The surface that this nanobody covers is built from loops, strands and a stretch of helix, and mixes exposed aromatic side chains with charged ones. It belongs to a winged helix-turn-helix transcriptional regulator from Blautia.

Target sequence: MLNRKDFLFMKILYKEKCTSYFISMTMREVAAEVGTSKSTVYRSFLKLLEKGLIKKGCLSEKAETYYLTEKGIKTIENGGYEEC

Starting nanobody: QVKLEESGGGLVQAGGSLRLSCAASGRLSSDVAYGWFRQTPGKERELVAAINLKYGSIHYADSVKGRFTISRDNAKSTVYLQMNSLKPEDTAVYYCAAHDIETDDLYWGPGTQVTVSS

Predicted starting complex, target first:
Amino acid sequence: MLNRKDFLFMKILYKEKCTSYFISMTMREVAAEVGTSKSTVYRSFLKLLEKGLIKKGCLSEKAETYYLTEKGIKTIENGGYEEC
Amino acid sequence: QVKLEESGGGLVQAGGSLRLSCAASGRLSSDVAYGWFRQTPGKERELVAAINLKYGSIHYADSVKGRFTISRDNAKSTVYLQMNSLKPEDTAVYYCAAHDIETDDLYWGPGTQVTVSS
């Protein structure tokens, strides 16, 4: 089940055009954009990875990055105004 | 079978220019992104530039902004990296990569050497 923070993190990836292996964001960058902890982003990303909504991208200065999959993009585009 | 092949590398003096090409053969979906990476011995590959063909988004590493330009051939499966104002620190093996977003397959070229002398 996706909650409000899950959608917020996905919307940040979408806004920043993180939709491919090459154009992606670290958890630290997402956490900074929202103003939350990296561990909060990590717990959400575990769920999003399991659901196939995001995937790991290329490394950025040895840190892992993440991008929205096609499924993740469709989820944002179809449900951008909805709440769980 | 998708294959990528880089060309256009070589030796150039500092301040010079090179244009790298990445030709794709085989079948890629319409939803494809390309990336140029570079690597020096003993270091990890770093992304230099990327383009998402469906959305038109482009990204550059800070170290190359204003000097390098990624582009595509409208009629062909070819992506270019125009490298201007080259510096010795740009010396590396340059790799082209393609991400077929629809199939989630990632392809890499064998790389081409770029050497910038002072």

Numbering runs sequentially along each chain and follows no antibody scheme. At the outset, the nanobody's framework and binding loops (CDRs) gather around the target loop that carries Y21, F22 and I23, while CDR3 also reaches K55 and Y67 on the target's strands. All structures and binding effects here are computed, and none has been checked by experiment. Each mutant is compared with its parent, the best design so far.

## Mutant 1: position 33

Problem: In CDR1, A33 rests against the target's F22. What follows from changing A to S at position 33?

Solution: The mutation is predicted to be harmless but no help, so the parent stays. Serine keeps the F22 contact and hydrogen-bonds to the target's S20. That bond may only repay the cost of taking a hydroxyl out of water.

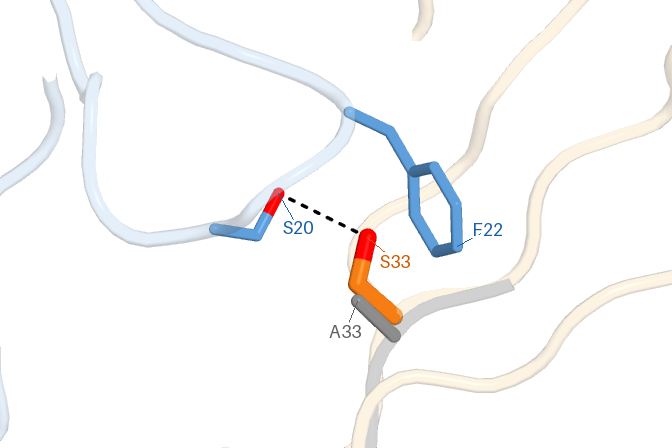
A to S at position 33 beside S20 and F22, with the old side chain gray, the new one orange and target residues blue. The close-ups each come from a single predicted structure, whose polar contacts are dashed; the discussion ignores those that don't recur across predictions.

## Mutant 2: position 52

Problem: N52 in CDR2 only grazes the target's T19 and S20. How does N to H at position 52 fare?

Solution: It is expected to enhance affinity, and this mutant becomes the parent. Histidine lies against T19 and hydrogen-bonds to it, although the nanobody's D104 loses its hydrogen bond to the target's Y67. The polar ring probably spans a gap that asparagine leaves open.

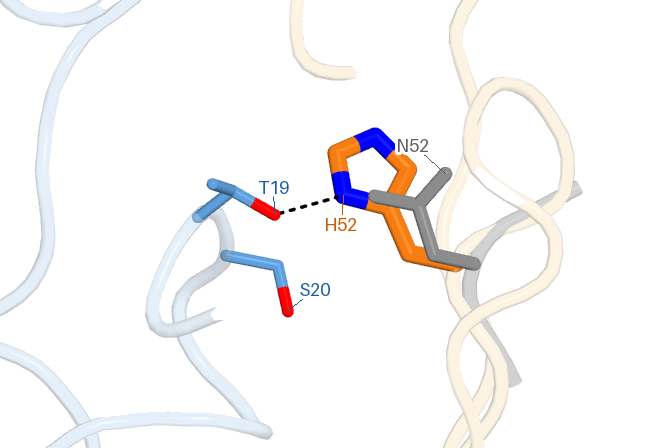
N to H at position 52, with the target's T19 and S20.

## Mutant 3: position 54

Problem: K54 in CDR2 has no lasting contact with the target. What does K to S at position 54 do?

Solution: The predicted effect is negative, and lysine stays. Serine finds no partner either, while the nanobody's A50, H52 and S57 lose their packing against the target's I23, T19 and K17, respectively. Direct contacts at position 54 do not explain this; lysine may help position CDR2, perhaps through attraction to the target's E70.

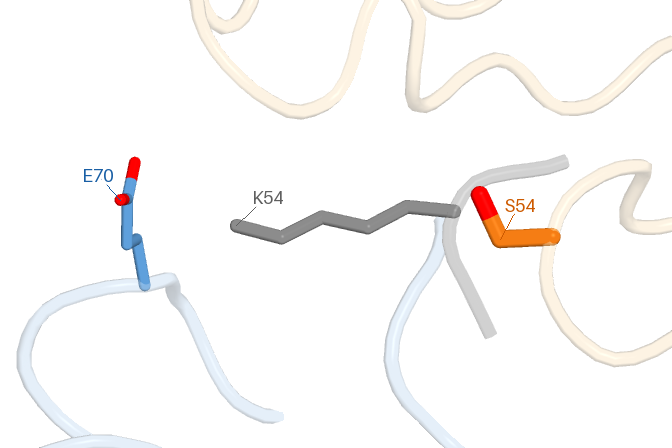
K to S at position 54, with the target's E70.

## Mutant 4: position 99

Problem: H99 in CDR3 touches the target's S20, Y21, F22 and Y67 and hydrogen-bonds to the backbone of Y21. What is the effect of H to Y at position 99?

Solution: The mutation is predicted to impair binding severely and is dropped. The mutant has no reliably modelled pose, so its contacts cannot be read. Tyrosine is plausibly too long for this enclosed spot, and it lacks histidine's ring nitrogens for bonding to the backbone.

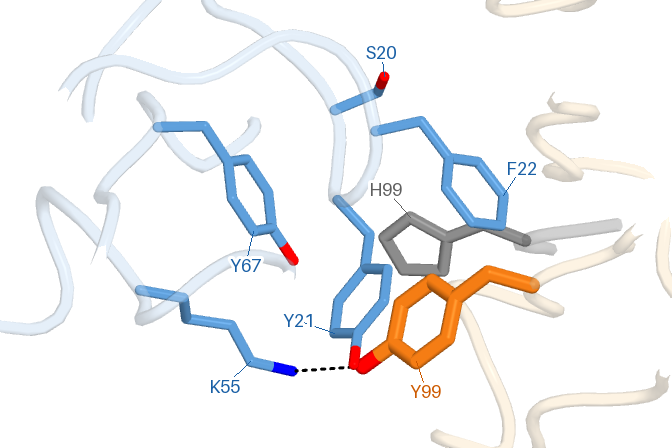
H to Y at position 99, with the target's S20, Y21, F22, K55 and Y67.

## Mutant 5: position 57

Problem: S57 in CDR2 sits against the target's K17. How does the design respond to S to Y at position 57?

Solution: Tyrosine is predicted to boost binding and is carried forward. It covers T19 as well as K17, and the nanobody's Y55 gains a hydrogen bond to the target's E70, while H99 and I101 leave the target's S20. A broad ring likely suits the hydrocarbon portions of lysine and threonine.

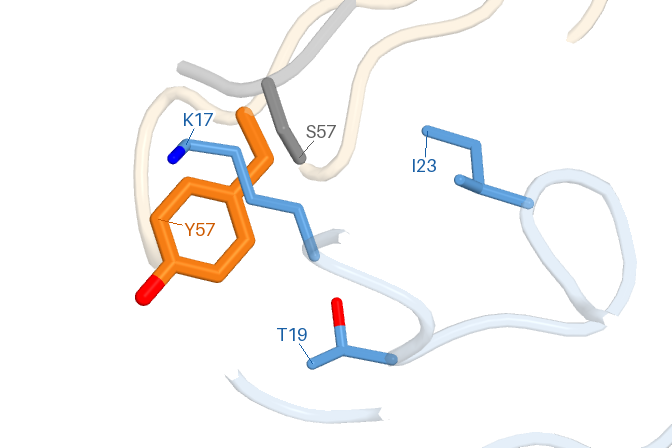
S to Y at position 57, with the target's K17, T19 and I23.

## Mutant 6: position 57

Problem: The parent's Y57 now lies across the target's K17 and T19. What happens with Y to R at position 57?

Solution: Arginine is expected to reduce affinity, so tyrosine remains. R57 touches K17 and I23 but not T19. Among other shifts, H52 stops packing on T19, and a salt bridge that the parent's K54 now makes with the target's E70 breaks. A flexible positive side chain is probably a poor neighbor for K17.

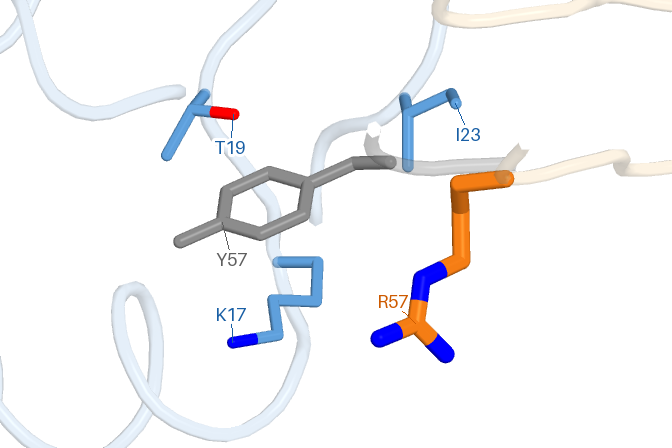
Y to R at position 57, with the target's K17, T19 and I23.

## Mutant 7: position 99

Problem: In the current parent, H99 touches the target's Y21, F22 and Y67 and still bonds to the Y21 backbone. What does H to Y at position 99 do in this setting?

Solution: The predicted effect is again strongly negative, and histidine is kept. No trustworthy pose emerges. The repeat suggests that the difficulty is local to position 99, and that tyrosine at position 57 cannot offset it.

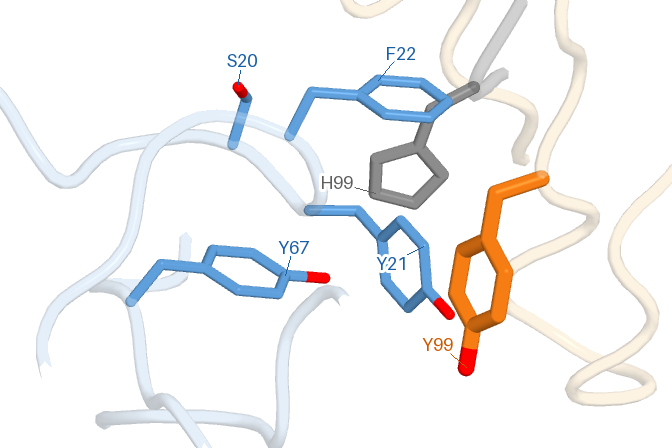
H to Y at position 99, with the target's S20, Y21, F22 and Y67.

## Mutant 8: position 106

Problem: L106 in CDR3 leans on the target's Y21 and F22. What comes of L to D at position 106?

Solution: Aspartate is predicted to diminish binding and is not adopted. It touches and hydrogen-bonds to Y21 but leaves F22, and H99 loses both its backbone bond to Y21 and its contact with Y67. A short, charged side chain seems to unsettle this aromatic patch by more than the new bond is worth.

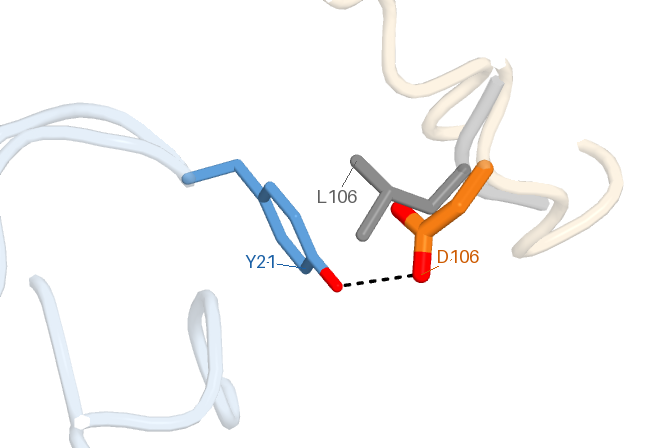
L to D at position 106, with the target's Y21 and the old binder laid onto the new pose.

## Mutant 9: position 33

Problem: A33 still sets its methyl group against the target's F22. How does A to Y at position 33 turn out?

Solution: The mutation is predicted to be very harmful, and alanine stays. Tyrosine reaches the target's S20, F22 and I23, but H52 loses its packing and hydrogen bond with T19, and A50 comes away from I23. Since serine is tolerated, size is the likely trouble: the ring appears to displace CDR2.

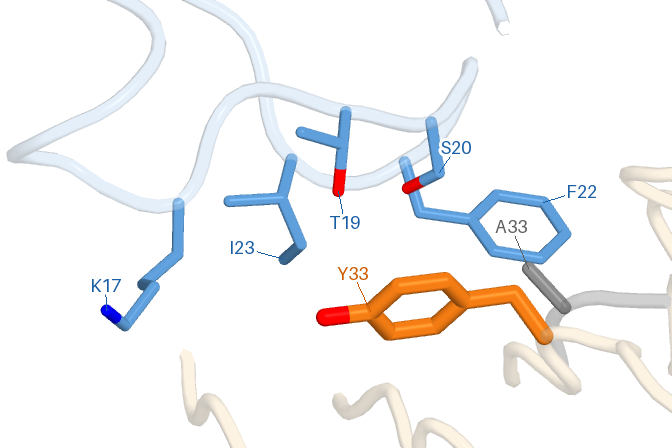
A to Y at position 33, with the target's K17, T19, S20, F22 and I23.

## Mutant 10: position 104

Problem: D104 in CDR3 forms a salt bridge with the target's K55. What results from D to K at position 104?

Solution: This is expected to reduce affinity, so the parent stands. The salt bridge is gone, and K104 places a positive charge near K55. Losing the attraction probably hurts, and repulsion may contribute.

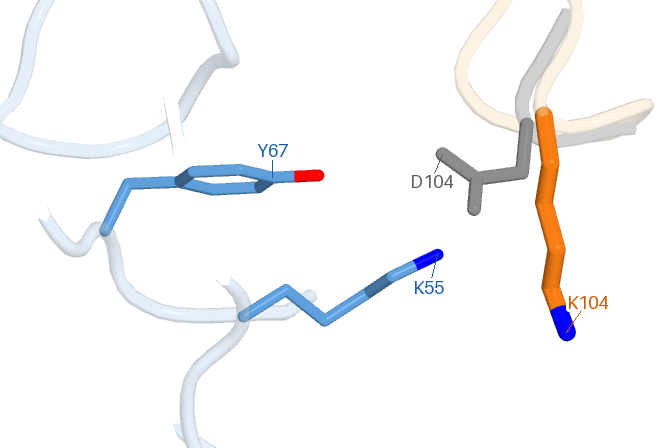
D to K at position 104, with the target's K55 and Y67.

## Mutant 11: position 106

Problem: The parent's L106 contacts the target's Y21 and F22. What is the effect of L to V at position 106?

Solution: Predicted binding is essentially unchanged, and leucine is retained. Valine touches both rings, and H99 regains contact with the target's S20. A smaller hydrocarbon apparently serves about as well here.

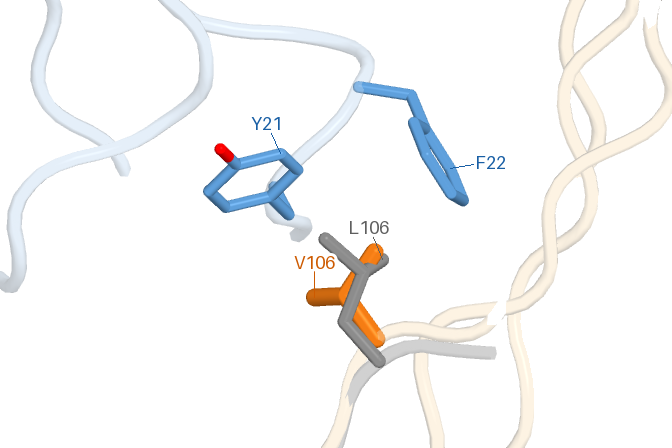
L to V at position 106, with the target's Y21 and F22.

## Mutant 12: position 52

Problem: H52 packs against the target's T19 and hydrogen-bonds to it, backbone included. How does H to L at position 52 compare?

Solution: Leucine is predicted to impair binding and is set aside. It touches the target's I23 instead of T19, while the nanobody's K54 and Y55 lose their bonds to E70 and Y55 leaves I73. Histidine's hydrogen bonding, which leucine cannot supply, probably holds CDR2 in register.

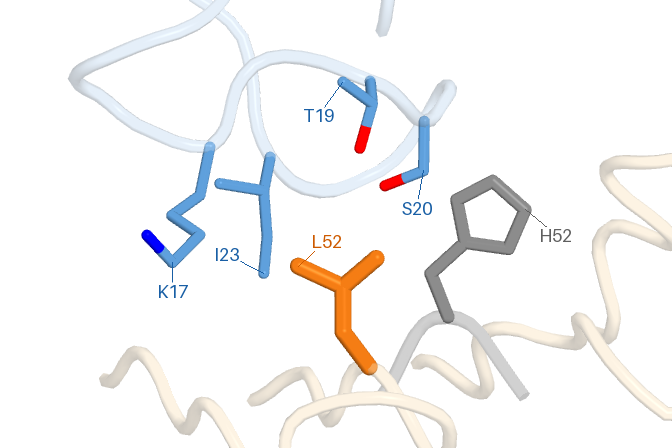
H to L at position 52, with the target's K17, T19, S20 and I23.

## Mutant 13: position 55

Problem: Y55 in CDR2 meets the target's helix, hydrogen-bonding to E70 and resting on I73. What does Y to I at position 55 bring?

Solution: The predicted effect is negative, so tyrosine stays. Isoleucine touches the target's K17 instead, H52 loses packing and hydrogen bonding with T19, and the K54 salt bridge disappears. Tyrosine's reach and hydroxyl seem to tie this loop to the helix.

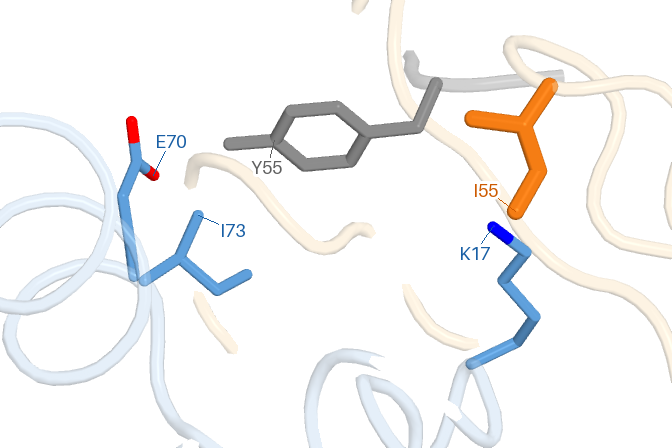
Y to I at position 55, with the target's K17, E70 and I73.

## Mutant 14: position 106

Problem: L106 still lies against the target's Y21 and F22. What follows from L to K at position 106?

Solution: Lysine is predicted to improve binding, making this mutant the parent. It keeps the Y21 contact and gives up F22, while H99 regains S20. Valine also restores that S20 contact, so the contacts do not fully explain the gain. Unlike aspartate, lysine may lay a long hydrocarbon stem along Y21 while its charge stays in water.

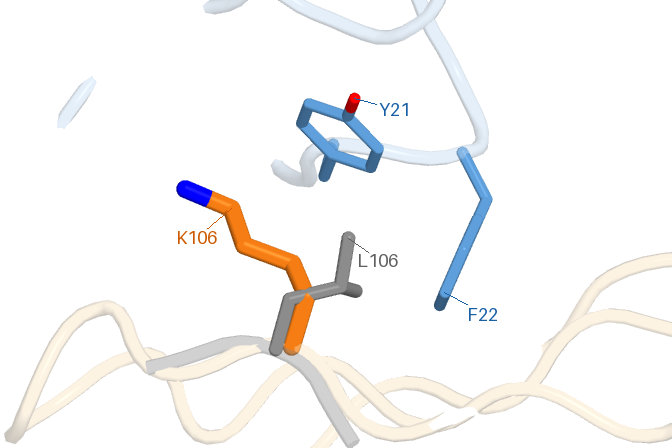
L to K at position 106, with the target's Y21 and F22.

## Mutant 15: position 104

Problem: In the new parent, D104 pairs with the target's K55. What happens with D to A at position 104?

Solution: The mutation is expected to reduce affinity sharply and is discarded. Alanine scarcely reaches K55. Because a neutral replacement suffers as well as a positive one, the salt bridge itself probably matters. The contacts leave the larger drop with alanine unexplained, and the two mutants have different parents.

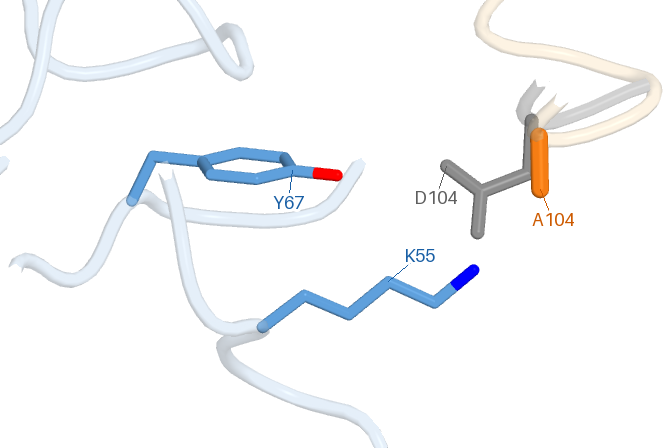
D to A at position 104, with the target's K55 and Y67.

## Mutant 16: position 102

Problem: E102 in CDR3 makes no consistent contact with the target. How does E to D at position 102 fare?

Solution: The predicted effect is neutral, and the parent is kept. Aspartate also stays clear of the target, so shortening the side chain while preserving its charge presumably alters little.

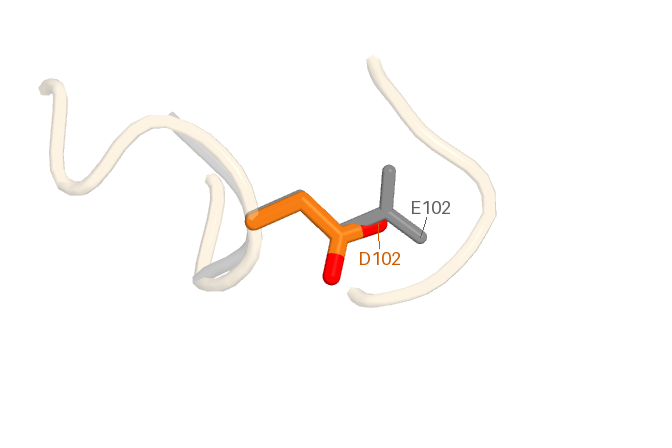
E to D at position 102, with no target residue close enough to be drawn.

## Mutant 17: position 31

Problem: D31 in CDR1 sits near the target's E70, another negative charge. What is the result of D to Y at position 31?

Solution: Tyrosine is predicted to diminish binding greatly, so aspartate remains. The ring packs against E70, but A33 leaves the target's F22, H52 loses hydrogen bonding to T19, and the framework's E44 parts from the target's K62. The added bulk may shift the whole nanobody, outweighing any relief from repulsion.

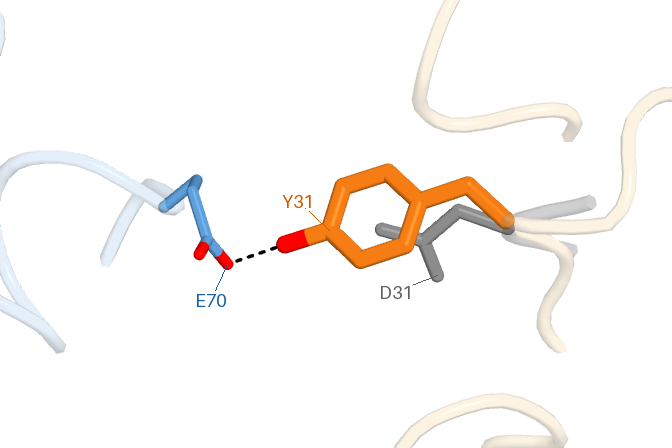
D to Y at position 31, with the target's E70.

## The resulting design

The best design carries N to H at position 52, S to Y at position 57 and L to K at position 106. It is predicted to bind far better than the starting nanobody, with moderate confidence in the modelled interface.

Final nanobody: QVKLEESGGGLVQAGGSLRLSCAASGRLSSDVAYGWFRQTPGKERELVAAIHLKYGYIHYADSVKGRFTISRDNAKSTVYLQMNSLKPEDTAVYYCAAHDIETDDKYWGPGTQVTVSS

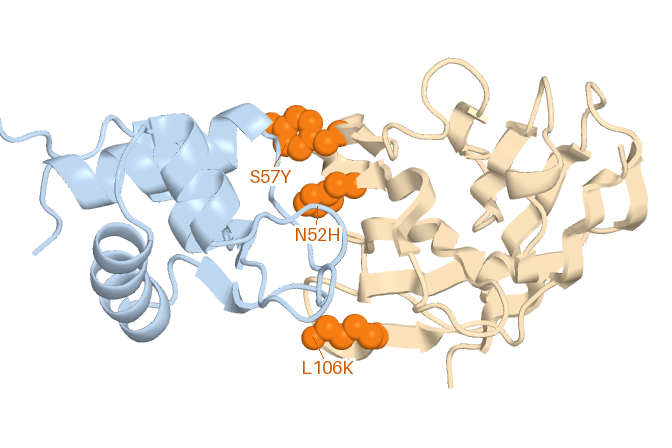
The whole final complex, with the target pale blue, the binder pale orange and side chains that differ from the start as orange spheres.

## What this target wants

The predictions favor a close fit around the target's Y21, F22 and I23. The nanobody's A33, F37, L47 and A97 surround F22, while A50 and H59 meet I23. Position 33 does best small, and position 99 with a histidine that bonds to the Y21 backbone.

In CDR2, they favor histidine at 52 to hydrogen-bond with the target's T19, tyrosine at 57 to cover K17 and T19, and lysine at 54 and tyrosine at 55 to engage E70. In CDR3, they favor aspartate at 104 opposite the target's K55, and lysine at 106 along Y21.

The models disfavor tyrosine at 31, 33 or 99, purely nonpolar replacements at 52 or 55, arginine at 57, aspartate at 106, and loss of the charge at 54 or 104. A new local contact tends not to improve predicted binding when it costs established contacts elsewhere.